# Shaping a nanobody against a Pseudonocardia ATPase domain

The target is an ATP-binding region ATPase domain protein from Pseudonocardia, or possibly one domain of it.

Target sequence: MLVTIHQPRPDELADVREQVREALRDMDIAPDGEVGAAVVIVADELAVNAVTHARTPFAVSVEPRRDEVGREVVRVAVSDGAWSVQGGPETVTDGRPRLGLPMVRGLSVRWGIETRDEGKTVWADVRR

Starting nanobody: EVQLVESGGGLVQAGGSLRLSCVASGITVSTSILAWYRQPPGNERDWVATILNEKILYADSVKGRFTVSRDNAKNTLYLQMNSLEPEDTATYYCWDQTNGIWGQGTLVTVSS

The starting design, a 112-residue VHH, has no reliably predicted position on the target. Every structure and binding change here is computed by modelling, not measured. Each variant is compared with the parent sequence, meaning the best design so far, and residues are numbered sequentially along each chain rather than by an antibody scheme.

## Variant 1: L52F

Predicted binding is weaker. This substitution puts an aromatic ring in place of a leucine in the nanobody's CDR2. Neither version settles on the target, so no contact explains the drop.

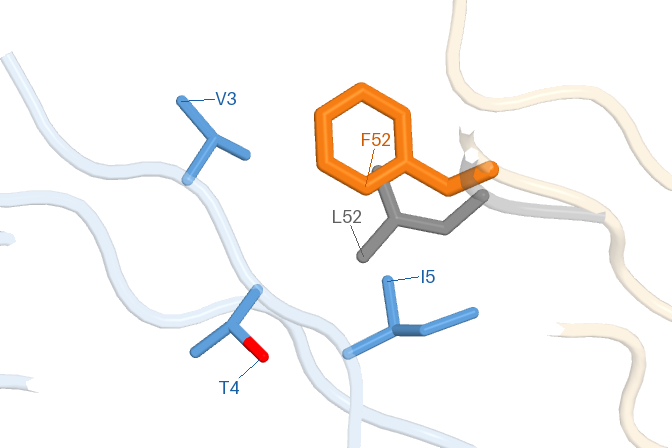
L52F near target Val3, Thr4 and Ile5, with the old binder laid onto the new pose; the old side chain is gray, the new one orange and target residues blue. In every panel, a dashed line is a polar contact in that particular model; the text counts only contacts that most of the models share.

## Variant 2: Q97F

This variant scores below the parent sequence. CDR3 trades a hydrogen-bonding amide for a hydrophobic ring, and the nanobody's placement stays uncertain.

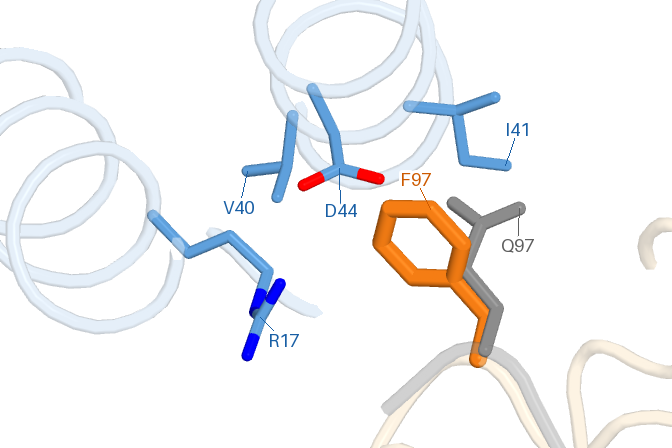
Q97F near target Arg17, Val40, Ile41 and Asp44, with the old binder laid onto the new pose.

## Variant 3: I33H

The predicted effect is negative. Histidine makes this CDR1 position more polar, but there is still no dependable interface to interpret. The starting design remains the parent sequence.

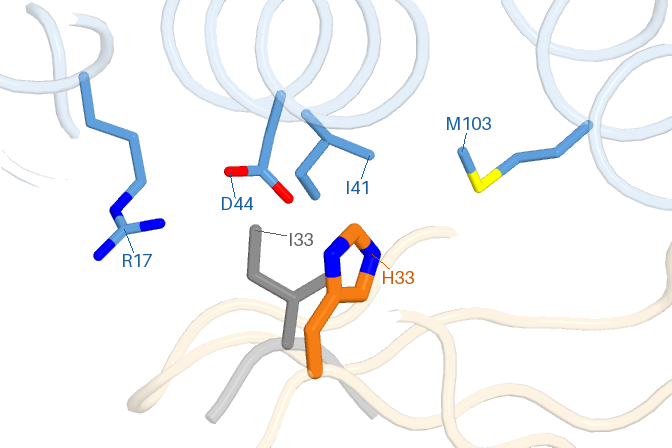
I33H with target Arg17, Ile41, Asp44 and Met103.

## Variant 4: T50S/K55T

The modelled interface improves greatly, and this variant becomes the parent sequence. With both CDR2 side chains smaller, the nanobody takes a defined position against a mostly helical surface. Its Thr55 hydrogen-bonds to the backbone of target Asp32, in a loop, and rests against Ala37. Its Ser50 only grazes target Ile41 and Met103.

Threonine suits this boundary between loop and helix, offering a hydroxyl for the backbone and a methyl for the alanine. Serine may simply leave room for the surfaces to meet. Because the substitutions arrive together, neither can take the credit alone.

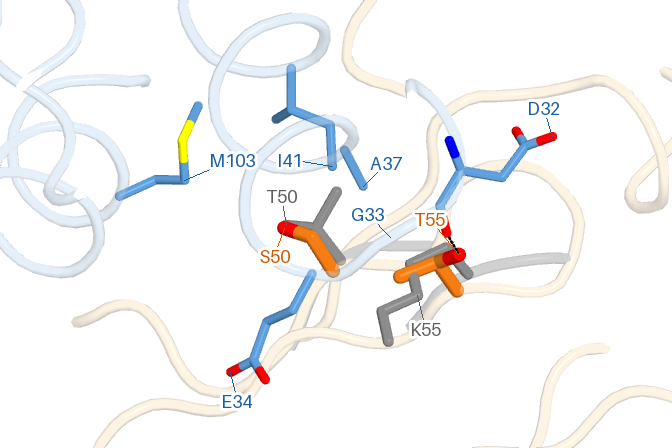
T50S/K55T with target Asp32, Ala37, Ile41 and Met103.

## Variant 5: L57I

Predicted binding weakens. The parent's Leu57, in CDR2, lies against target Glu34, Ala37, Ala38 and Leu107, while isoleucine keeps only Glu34. A new salt bridge from nanobody Lys63 to Glu34 does not make up the difference. Isoleucine is just as large as leucine but branches closer to the backbone, which suggests that shape matters on this patch.

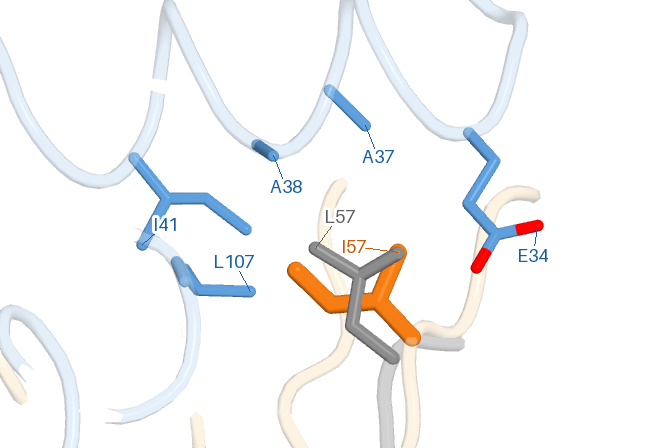
L57I with target Glu34, Ala37, Ala38 and Leu107.

## Variant 6: L52V/L57F

The pair scores far below the parent sequence. The nanobody's Leu52 covers target Val40 and Ile41, but the shorter valine reaches only Ile41. Phe57 keeps all of leucine's partners and adds Ile41, so touching more residues is no guarantee of a better design. The lost Val40 contact, an awkward fit of the ring, or both could be responsible.

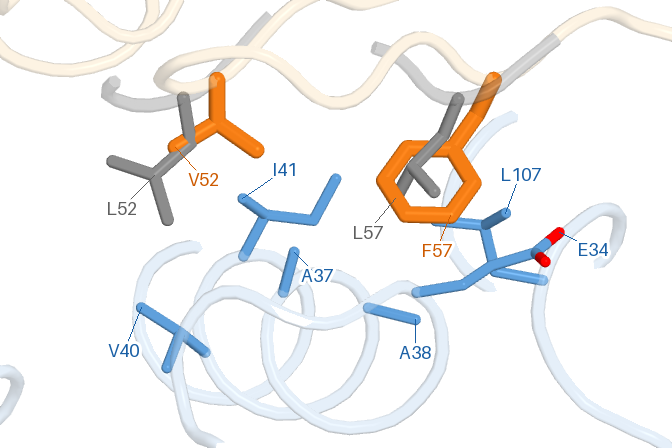
L52V/L57F with target Ala37, Ala38, Val40, Ile41 and Leu107.

## Variant 7: Q97D

The modelled interface deteriorates. The parent's Gln97 hydrogen-bonds to target Asp44 and the backbone of Ile41, and leans on Glu45. Aspartate gives up those bonds and places a negative charge near both acids, while nanobody Ile33 also loses contact with Ile41. A neutral amide can donate hydrogen bonds to this acidic stretch, whereas a carboxylate is probably repelled.

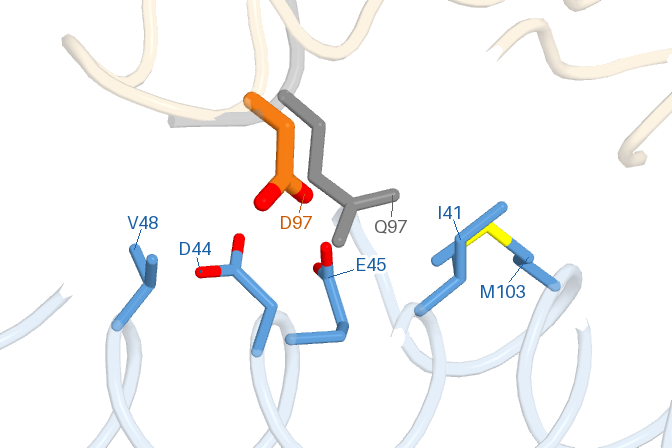
Q97D with target Ile41, Asp44 and Glu45.

## Variant 8: S50Y/T55S

Predicted binding is much weaker, and the nanobody no longer has a defined position. Tyrosine adds a large ring where Ser50 just brushed target Ile41 and Met103, and serine removes the methyl from position 55, beside Ala37. Crowding at position 50 is plausible, although this pair alone cannot show it.

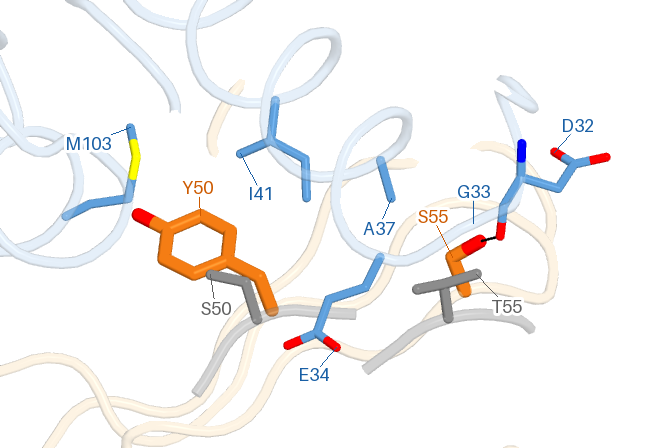
S50Y/T55S with target Asp32, Ala37, Ile41 and Met103.

## Variant 9: T55S

On its own, this substitution has a negative predicted effect. Ser55 keeps the hydrogen bond to the backbone of target Asp32 but loses the packing on Ala37, so threonine's methyl appears useful. The nanobody stays in place, which points to Tyr50 as the source of the greater damage in variant 8.

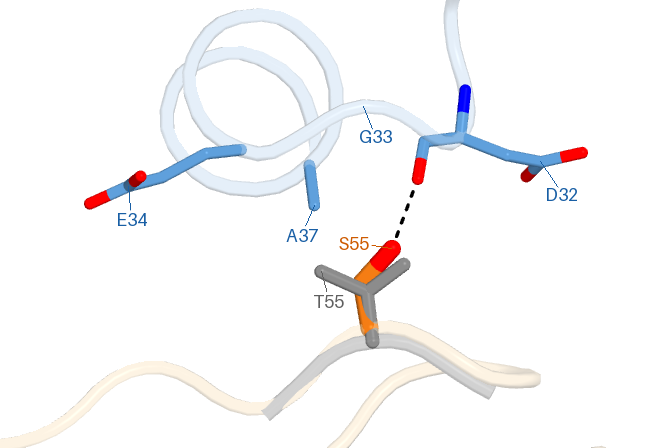
T55S with target Asp32, Gly33, Glu34 and Ala37.

## Variant 10: S50K

The modelled interface deteriorates sharply, leaving no trustworthy placement. Lysine brings a long, charged side chain to the spot where serine skimmed the hydrophobic Ile41 and Met103 of the target. Together with the tyrosine result, this suggests that position 50 has little spare room.

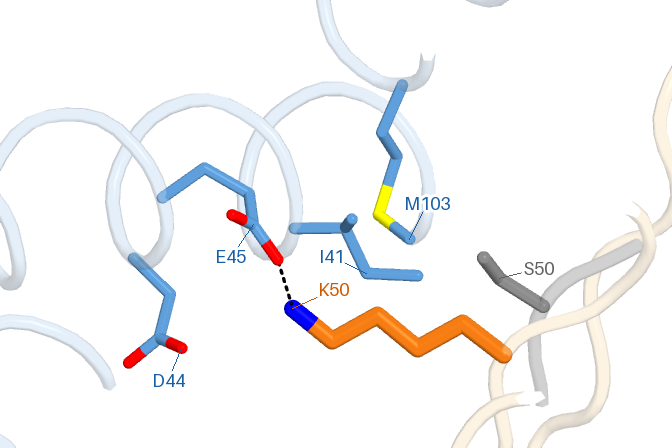
S50K with target Ile41, Asp44, Glu45 and Met103.

## Variant 11: L57Y/Q97R

This variant scores far below the parent sequence, and its position becomes uncertain. It replaces both the leucine on the target's Ala37, Ala38 and Leu107 patch and the glutamine bonded to Ile41 and Asp44. Arginine might seem a natural partner for the target's acids, but any benefit is invisible alongside Tyr57. Either larger side chain could be the obstacle.

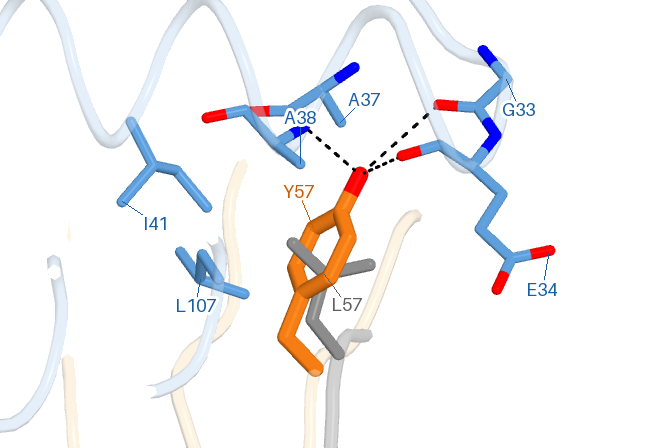
The L57Y substitution with target Glu34, Ala37, Ala38, Ile41 and Leu107.

## Variant 12: I33R/L57M

The predicted effect is strongly negative, again with no settled placement. The parent's Ile33 sits against target Ile41 and Asp44. Arginine could in principle pair with the acid, but it takes away a compact hydrophobic partner for Ile41. Methionine meanwhile replaces the branched Leu57 with a flexible chain, and this variant cannot separate the two effects.

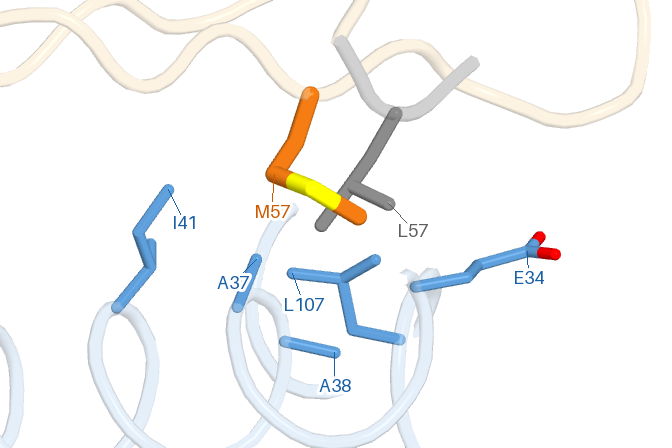
The L57M substitution with target Glu34, Ala37, Ala38, Ile41 and Leu107.

## Variant 13: I33W

Predicted binding is weaker. Tryptophan keeps isoleucine's contacts with target Ile41 and Asp44 and extends to Arg17 and Val40. Its neighbors in the nanobody adjust: Leu52 loses Val40 and picks up Ala37, and Gln97 now packs against Ile41. The ring may be disturbing an arrangement that already fits, though the contacts give no clear cause.

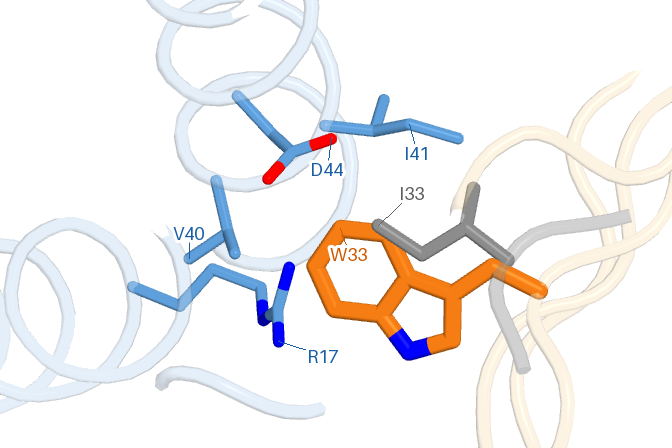
I33W with target Arg17, Val40, Ile41 and Asp44.

## Variant 14: L57M

Methionine alone scores far below the parent's leucine. It keeps target Ala37, Ala38 and Leu107, and exchanges Glu34 for Ile41. That modest shift does not readily explain so large a drop, though a flexible chain may fit less snugly. The nanobody does hold its position, suggesting that Arg33 contributed to dislodging it in variant 12.

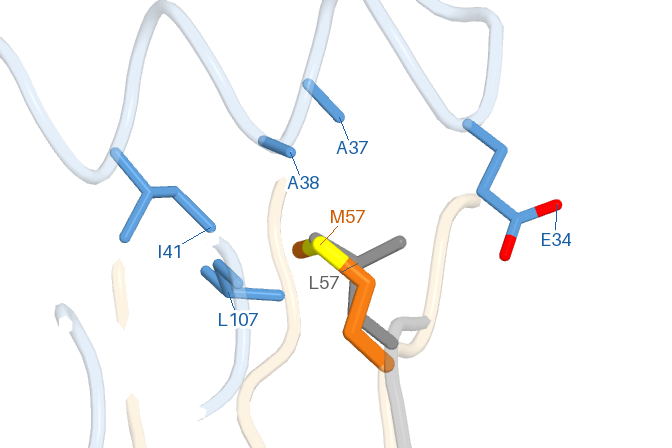
L57M with target Glu34, Ala37, Ala38, Ile41 and Leu107.

## Variant 15: L57V/T98F

The modelled interface deteriorates. Val57 retains target Ala38 and Leu107 but loses Glu34 and Ala37. In CDR3, Phe98 packs against target Pro10 and Leu13 at the cost of threonine's hydrogen bond to Asp44. Nanobody Lys63 again forms a salt bridge with Glu34. Both substitutions sacrifice contacts, so either could account for the decline.

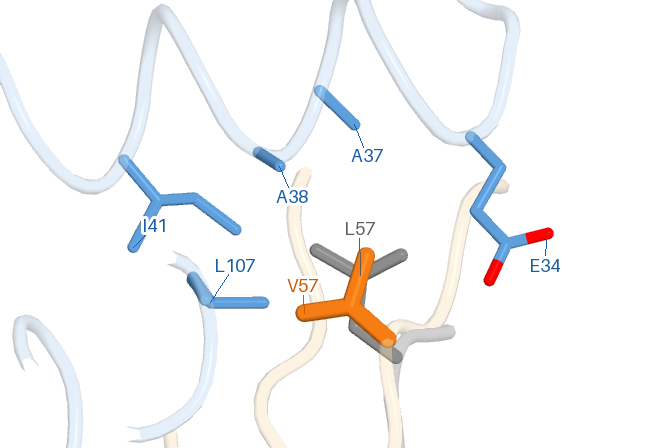
The L57V substitution with target Glu34, Ala37, Ala38 and Leu107.

## Variant 16: T28D

Predicted binding is stronger, and Asp28 joins Ser50 and Thr55 in the parent sequence. Neither threonine nor aspartate makes a lasting contact with the target from this CDR1 position. The added negative charge might act indirectly, perhaps on loop shape, but the contacts do not explain the gain.

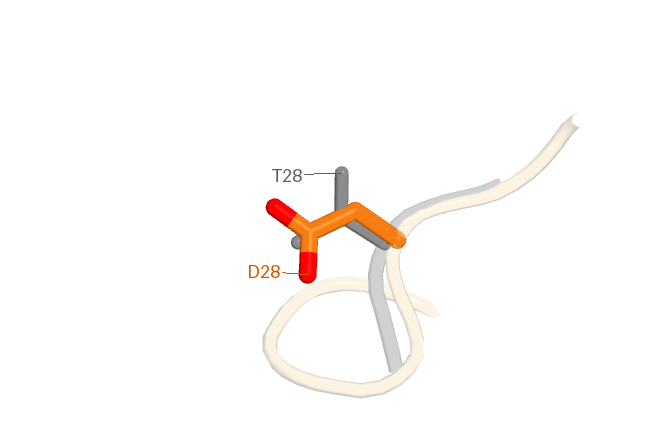
T28D, with no target residue close enough to be drawn.

## Variant 17: G100D

This variant scores above the parent sequence and is kept. Gly100, in CDR3, makes only glancing contact with target Arg96, and Asp100 has no consistent partner, so the gain cannot be assigned to a salt bridge. Replacing glycine may restrain the loop, but that is conjecture.

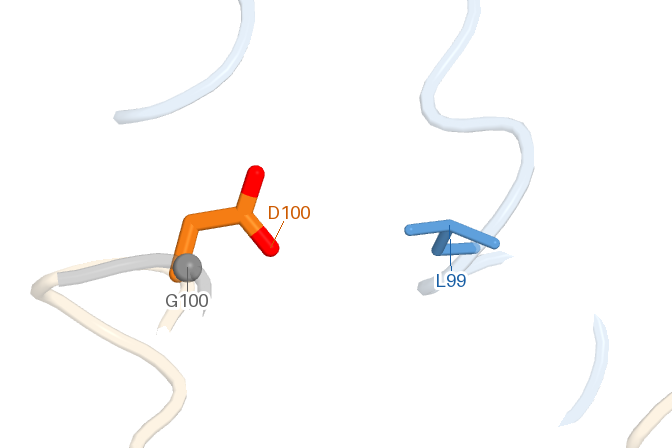
G100D with target Leu99.

## The best design

The best design is variant 17, carrying T28D/T50S/K55T/G100D. Its interface is confidently modelled, and its predicted binding is far stronger than that of the start.

Final sequence: EVQLVESGGGLVQAGGSLRLSCVASGIDVSTSILAWYRQPPGNERDWVASILNETILYADSVKGRFTVSRDNAKNTLYLQMNSLEPEDTATYYCWDQTNDIWGQGTLVTVSS

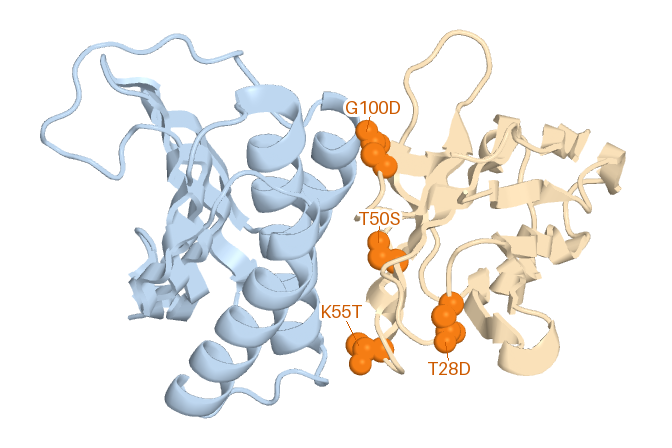
The final complex, with the target pale blue, the nanobody pale orange and side chains that differ from the start as orange spheres.

## What this target wants

The predictions favor medium-sized aliphatic side chains along the target helix running from Glu34 to Glu45. The nanobody's Ile33 meets Ile41 and Asp44, Leu52 covers Val40 and Ile41, and Leu57 spans Glu34, Ala37, Ala38 and Leu107. Every variant that replaces Leu57 fares worse, including the single changes to isoleucine and methionine.

They also favor neutral hydrogen-bonding groups. The nanobody's Thr55 bonds to the Asp32 backbone while packing on Ala37. Gln97 and Thr98 both bond to target Asp44, with Gln97 also bonding to the Ile41 backbone and touching Met103, and Thr98 touching Leu13.

Framework aromatics, never varied here, cover a second helical stretch. The nanobody's Trp47 lies on target Pro102, Met103, Gly106 and Leu107. Tyr37 bonds to the Leu99 backbone and touches Pro102, and Trp102 rests on Leu99.

Finally, the predictions favor a small residue at nanobody position 50 and, for unclear reasons, aspartates at 28 and 100. They argue against bulk at 33 or 50, negative charge at 97, and trimming the methyl from Thr55. On this surface, preserving the fit appears to matter more than reaching additional residues.